How does a helical binder grip a hydrophobic patch ringed with negative charge? That is the problem posed by this site on UPF0473 protein CLI_2624 from Clostridium botulinum. Its strands and helices present aliphatic and aromatic side chains to be covered, while nearby aspartates and glutamates need water or polar partners. Every structure and change in binding described here is computed rather than measured.

Target sequence: MDNNVDTITLTDEEGKETEFEVITKLDIEDKEYVVVVPKNEEVDEAIALRIDNNDNGEEVLVPVEEDEEFNMVAEAYELLFSEE

Starting minibinder, 86 residues: SESERRAERLLREMIELIKEMLRELRRGNLEEGRRLMREIRRVFEELMRMDISPSLRRRVRRTYLLALIKAGQEAQRAIERRMQNQ

Modelled complex:
């Protein structure tokens, strides 16, 4: 029961539920991020999400749409190609 | 607009570069993969400097993030194979 694969389900505005695979979790200072891709094979997108807490202490997933915040997530992956 | 049309062409070009990069990385061609990733980054940066709709900007960001994820995964696999062979 507690041994879930890193999978989340998101609901769009039409009520359709789509499962996403969590590719990476990032802890940057006091913020948590997940990067997800749809489990469907025909997807050309990846989504960066921040884990926030609402006023009730419930976790909510907020898409990362600010350029500075997006660059933080992108920088994490560019380190794999960096050599000095 | 002309700006939007140019951005859509650049996004299509970026997508094709991503496909080529992934093919090269899967073949173990790390140097060519890294060169292609640098080209993809230049196109991404050009797109993000353009005056385009929020919807198009969002798609560009998400497409680029997918490229980074896939490139990292394929590069890691290639590195691991080389370490095992040494």
């Amino acid at each position: 029961m507690d041994n879930n694969v890193d999978t989340i389900t998101l609901t769009d505005e039409e009520g359709k539920e789509t499962e996403f695979e969590v590719i990476t979790k990032l802890d940057i200072e006091d913020k948590e991020y997940v990067v997800v891709v749809p489990k469907n094979e025909e997807v050309d997108e990846a989504i960066a999400l921040r884990i926030d807490n609402n006023d009730n202490g419930e976790e909510v997933l907020v898409p990362v749409e600010e350029d500075e915040e997006f660059n933080m997530v992108a920088e994490a992956y560019e380190l794999l190609f960096s050599e000095e | 607009s002309e700006s939007e049309r140019r951005a859509e062409r650049l996004l299509r070009e970026m997508i094709e570069l991503i496909k080529e990069m992934l093919r090269e990385l899967r073949r173990g061609n790390l140097e060519e993969g890294r060169r292609l990733m640098r080209e993809i980054r230049r196109v991404f940066e050009e797109l993000m400097r353009m005056d385009i709709s929020p919807s198009l900007r969002r798609r560009v960001r998400r497409t680029y993030l997918l490229a980074l994820i896939k490139a990292g995964q394929e590069a890691q696999r290639a590195i691991e194979r080389r370490m095992q062979n040494q």

The binder begins by leaning mainly on its third helix. Its Leu65 nestles among target Val35, Ala46, Ile47, Ala48 and Phe70, and its Leu68 and Ile69 meet target Tyr77. At the rim, binder Arg57 and Arg61 form salt bridges with target Asp67, while binder Arg41, from helix 2, pairs with target Glu78. Each step edits the incumbent, the best design so far, and is judged against it.

Problem: If the incumbent acquires R62S, which way does predicted binding move?

Solution: Downward, most likely, so the starting design stays. Binder Arg62, on helix 3, rests against target Glu45 and Ile47. Serine keeps the backbone hydrogen bond to target Ala46 and adds another bond there, but no longer reaches Ile47. Arginine's long carbon stem may supply packing that the extra bond cannot replace.

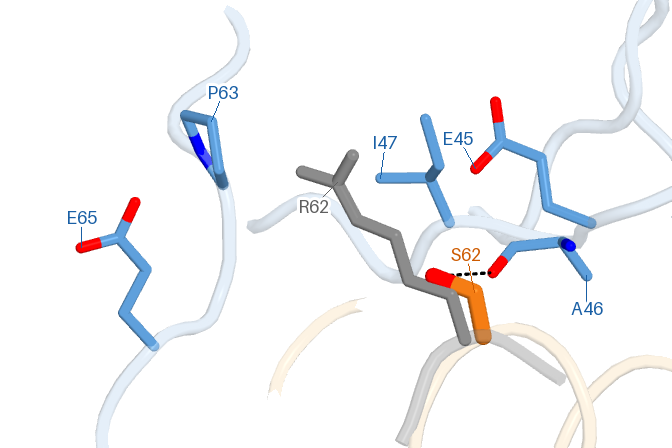
R62S beside target Glu45, Ala46, Ile47, Pro63 and Glu65, with the old side chain gray, the new one orange and target residues blue. Dashes in these pictures mark polar contacts in a single prediction; the text counts only contacts that most of the models share.

Problem: Is modelled binding worse or better with R34I and R61I?

Solution: Far worse in the model, and both are dropped. Binder Arg34, on helix 2, has no stable contact, but Arg61 pairs with target Asp67, hydrogen-bonds to the Glu65 backbone and lies against Phe70. The edited binder cannot be placed reliably. Losing Arg61's polar links is the likelier cause, although neither edit is tested alone.

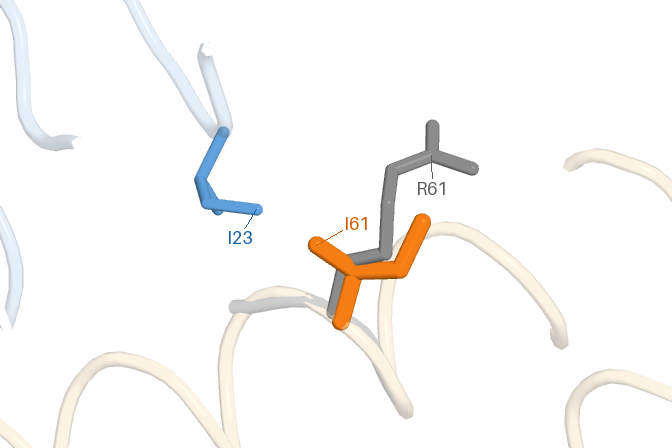
R61I with target Ile23, the old binder laid onto the new pose.

Problem: Put plainly, is I69V expected to help or harm binding?

Solution: It helps, by prediction, and enters the incumbent. On helix 3, binder Ile69 contacts target Ile23, Val35 and Tyr77; valine, one carbon smaller, keeps Ile23 and Tyr77. A smaller branched side chain may let the helix settle more comfortably, but the contacts alone do not explain the gain.

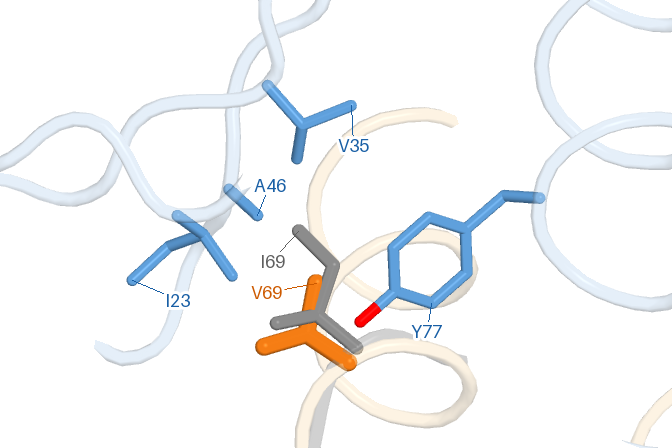
I69V among target Ile23, Val35, Ala46 and Tyr77.

Problem: Is predicted binding enhanced by the variant with R62Y and Y64F?

Solution: No, it is predicted to be greatly diminished, and the incumbent stands. Before the edits, binder Arg62 lies along target Glu45, Ala46 and Ile47, and binder Tyr64 meets target Phe70. Afterward, no trustworthy arrangement emerges. Helix 3 trades a flexible cation for a ring and loses a hydroxyl, but this step cannot apportion the damage.

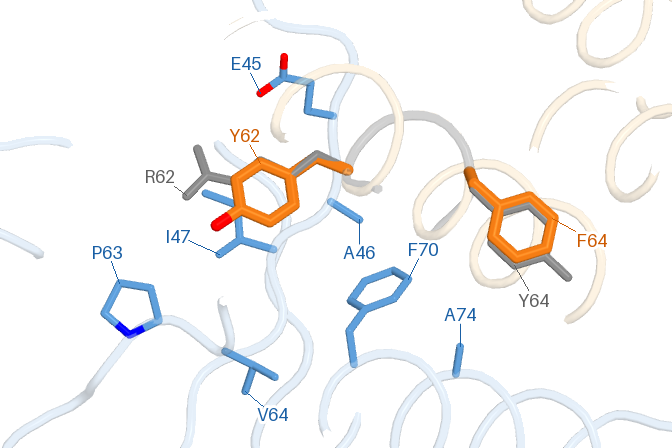
R62Y and Y64F near target Glu45, Ala46, Ile47 and Phe70.

Problem: What is the net effect on computed binding of Y64M, G72F and I79R?

Solution: Essentially none is computed, and none of these helix 3 edits is kept. Where binder Gly72 only grazes target Phe81, phenylalanine reaches target Tyr77 and Leu80. Binder Arg79 replaces an unengaged isoleucine and forms a salt bridge with target Glu84. Binder Met64, however, only brushes target Phe70 and Glu78, whereas tyrosine sits against Phe70. Gains and losses may cancel.

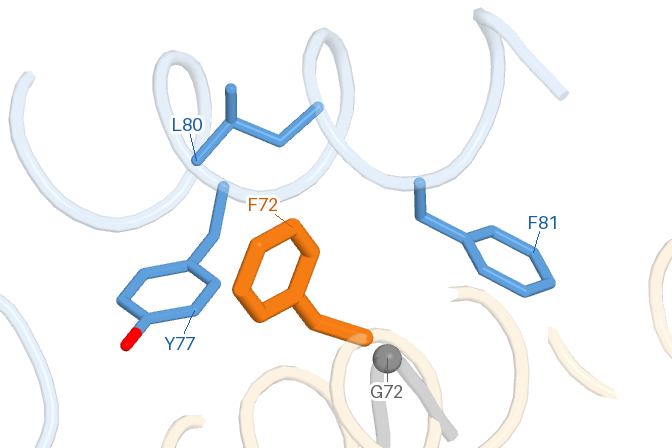
G72F beside target Tyr77, Leu80 and Phe81.

Problem: Indicate whether L65F, L66A and V69I together raise, lower or preserve predicted binding.

Solution: They lower it in the model and are discarded. Binder Phe65 gives up leucine's contacts with target Ile47 and Ala48 for Ala74 and Tyr77. Binder Ala66 loses target Asp44, and the restored Ile69 adds target Val37. The binder shifts, breaking the salt bridges from its Arg41 and Arg57. A bulky ring at the centre may displace the rim, though any of the edits could contribute.

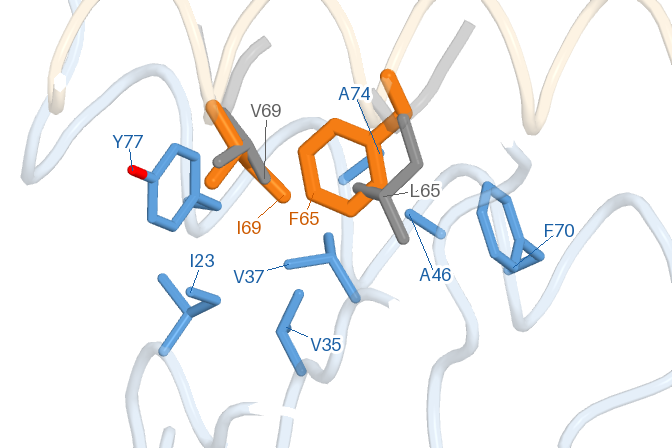
L65F and V69I among target Ile23, Val35, Val37, Phe70, Ala74 and Tyr77.

Problem: Suppose the incumbent acquires R34H and L66G: where would modelled binding go?

Solution: Upward, the prediction says, and both are carried forward. Binder position 34 has no lasting target contact as arginine or histidine. Binder Leu66 presses on the target loop of Asp44, Glu45 and Ala46, which glycine merely skims. Removing a greasy side chain might leave those acids better hydrated, but the contacts offer no clear explanation, and the credit cannot be divided.

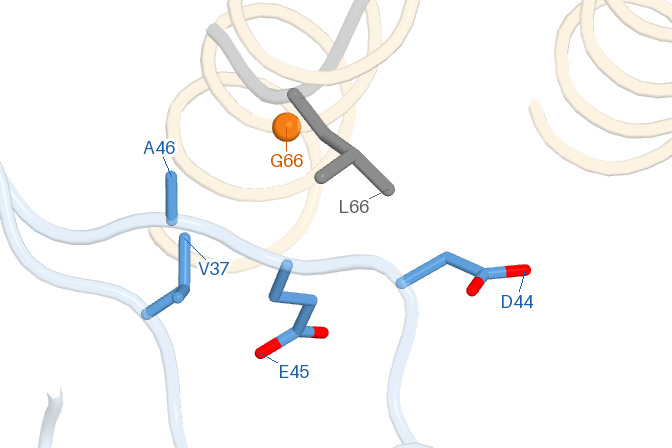
L66G beside target Val37, Asp44, Glu45 and Ala46.

Problem: With A71G, G72L and I79K, is binding expected to be worse or better?

Solution: Better, as modelled, and all three join the incumbent. Along helix 3, Leu72 reaches target Tyr77 and Leu80, which glycine does not, and Lys79 gains a salt bridge to target Glu84. Binder Gly71 lightly touches target Phe81, and binder Met21, Leu25 and His34 now gather around that ring. Removing alanine's methyl may make room for this. The earlier G72F and I79R make similar contacts without a net gain, so the accompanying edits or the exact side-chain shapes probably matter.

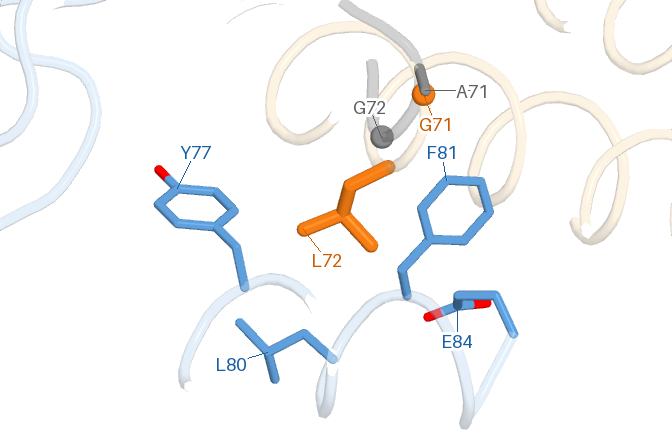
G72L and A71G near target Tyr77, Leu80, Phe81 and Glu84.

Problem: In plain terms, does R62Y alone help or harm predicted binding?

Solution: Neither, really; the prediction is level and the incumbent stays. Like arginine, binder Tyr62 contacts target Glu45 and Ile47 and keeps the backbone bond to Ala46. Set beside serine, this suggests that reach matters more than charge here. It also casts suspicion on Y64F, or the combination, in the earlier pair, although the incumbent has changed since.

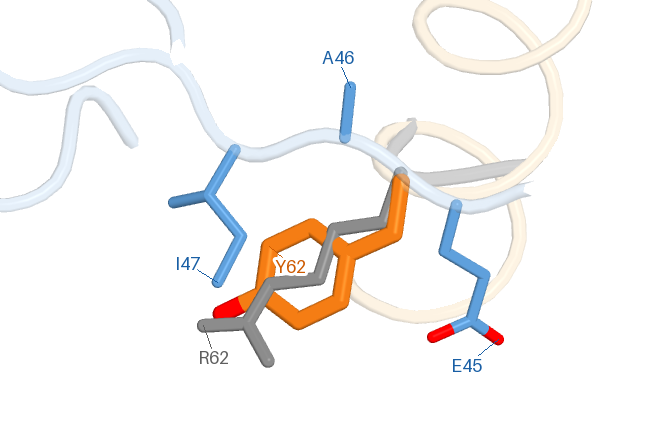
R62Y beside target Glu45, Ala46 and Ile47.

Problem: Does the L25W variant enhance computed binding?

Solution: No, computed binding is diminished, so leucine remains. From helix 1, either side chain touches target Phe81, but with tryptophan, binder Met21 and His34 lose that ring, and binder Arg61 loses its bond to the target Glu65 backbone. The large indole plausibly crowds out its neighbours, and new hydrogen bonds elsewhere appear not to compensate.

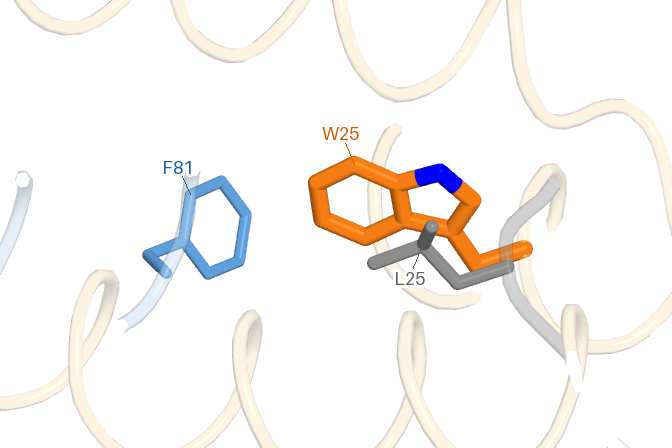
L25W next to target Phe81.

Problem: What net effect on binding is predicted when the incumbent takes E16R and R49S?

Solution: No net effect is predicted, and neither is kept. Binder positions 16, on helix 1, and 49, on helix 2, make no persistent target contact before or after. Even against an acidic target, a new positive charge seems to offer little without a partner in reach.

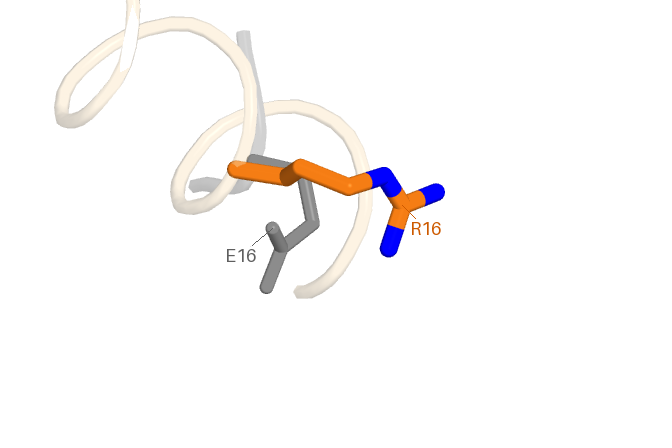
E16R, with no target residue close enough to be drawn.

Problem: Do T63I and L65F raise, lower or preserve modelled binding?

Solution: They lower it, by prediction, and are set aside. On helix 3, Ile63 leans on target Glu45, which threonine hardly meets. Binder Phe65 loses target Ile47 while adding Val73, Ala74 and Tyr77, and binder Met21, Leu25 and His34 stop nestling against target Phe81. Both steps containing L65F fare worse and shed contacts elsewhere, suggesting that leucine fits better, though neither isolates the edit.

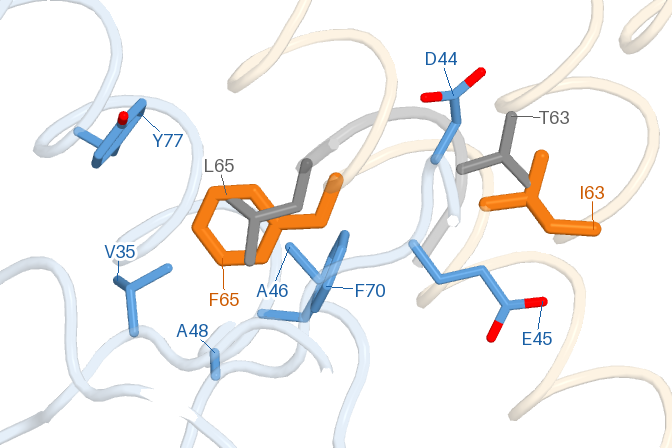
L65F and T63I among target Val35, Glu45, Ala46, Phe70 and Tyr77.

Problem: Were the incumbent to acquire H34K, in which direction would predicted binding move?

Solution: Probably nowhere; the prediction stays flat and histidine is retained. Binder His34 touches target Phe81 and hydrogen-bonds to its backbone. Lysine instead reaches target Ser82 and Glu84, bonding to their backbones. This looks like an even exchange of contacts near the target's C-terminus.

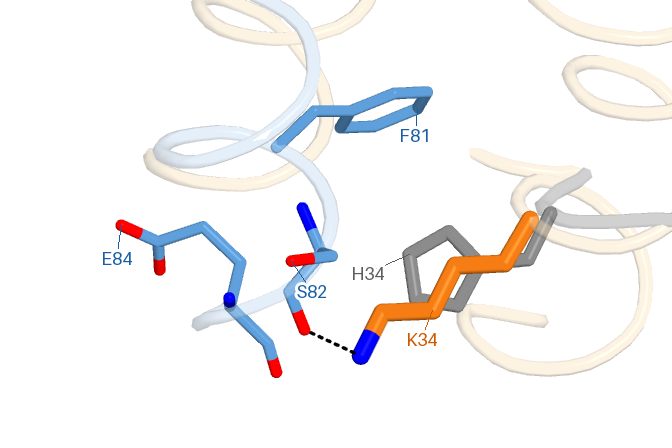
H34K beside target Phe81, Ser82 and Glu84.

Problem: Is computed binding worse or better with E31R, H34F and L72H?

Solution: Neither; it is computed to be about unchanged, and the incumbent holds. On helix 2, position 31 stays clear of the target, and Phe34 forfeits histidine's hold on target Phe81. Binder His72 keeps target Tyr77, exchanges Leu80 for Phe81, and hydrogen-bonds to Tyr77 and Glu84. Those bonds may offset the withdrawal of binder Met21, Leu25 and Met37 from target Phe81.

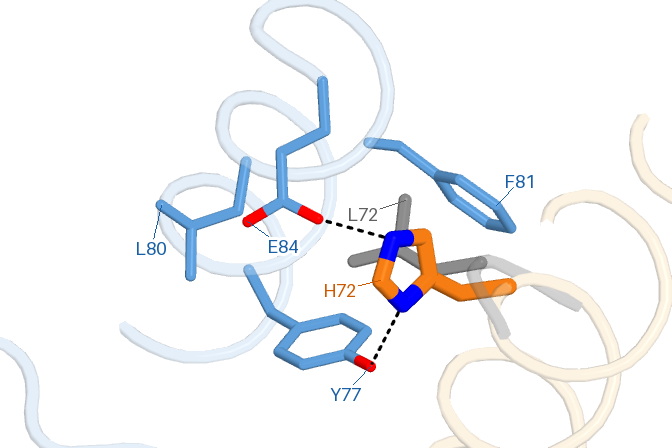
L72H among target Tyr77, Leu80, Phe81 and Glu84.

Problem: Say plainly whether R58N and G66F are expected to help or harm binding.

Solution: Neither, in the model, so both are left behind. On helix 3, Asn58 loses arginine's salt bridge to target Glu65, while Phe66 covers target Val37 and the loop from Asp44 to Ala46 that glycine only skims. The effects may cancel, or both may be small. Either way, the earlier gain with L66G does not establish that this position must be tiny.

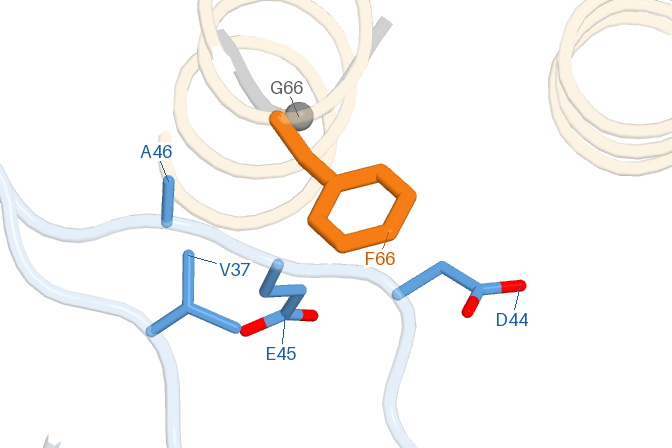
G66F beside target Val37, Asp44, Glu45 and Ala46.

Problem: What is the net effect of A75R on predicted binding?

Solution: There is no appreciable predicted change, and alanine stays. Binder Ala75, on helix 3, sits against target Phe81 and Glu84. Arginine keeps touching Phe81 and bonds to the backbones of target Leu80, Phe81 and Glu83, but binder Met21, Leu25 and His34 lose their packing around that ring. New hydrogen bonds seem to come at the price of nonpolar cover.

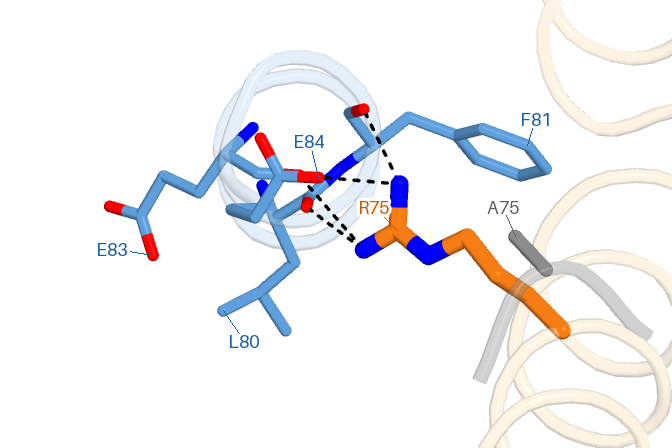
A75R near target Leu80, Phe81, Glu83 and Glu84.

The best design overall carries R34H, L66G, I69V, A71G, G72L and I79K. It is predicted to bind far better than the start, with a confidently modelled interface.

Final sequence: SESERRAERLLREMIELIKEMLRELRRGNLEEGHRLMREIRRVFEELMRMDISPSLRRRVRRTYLGALVKGLQEAQRAKERRMQNQ

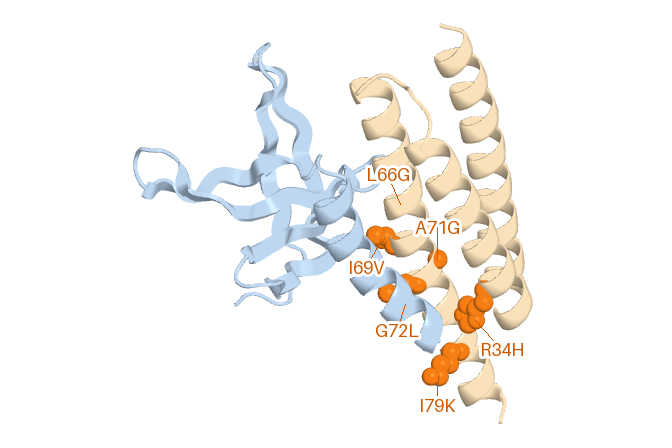
The whole final complex, with the target pale blue, the binder pale orange and side chains that differ from the start as orange spheres.

The predictions favor an aliphatic stripe along binder helix 3: Leu65 between the target's strands and Phe70, then Leu68, Val69 and Leu72 around target Tyr77. Binder Phe44 and Tyr64 add aromatic cover for target Phe70, while binder Met21, Leu25, His34, Met37 and Ala75 surround target Phe81. Binder position 62 appears to need enough length to reach target Ile47, with arginine or tyrosine serving. Glycines at binder positions 66 and 71 belong to favored combinations, but their separate worth is unknown.

Around this core, the predictions favor cations facing particular target acids: binder Arg41 for Glu78, Arg57 and Arg61 for Asp67, and Lys79 for Glu84. On the binder, they argue against tryptophan at 25 and probably serine at 62. From combined edits only, they also caution against phenylalanine at 64 or 65 and isoleucine at 61. Above all, they discourage adding bulk that wins a local contact by disturbing the packing and salt bridges already in place.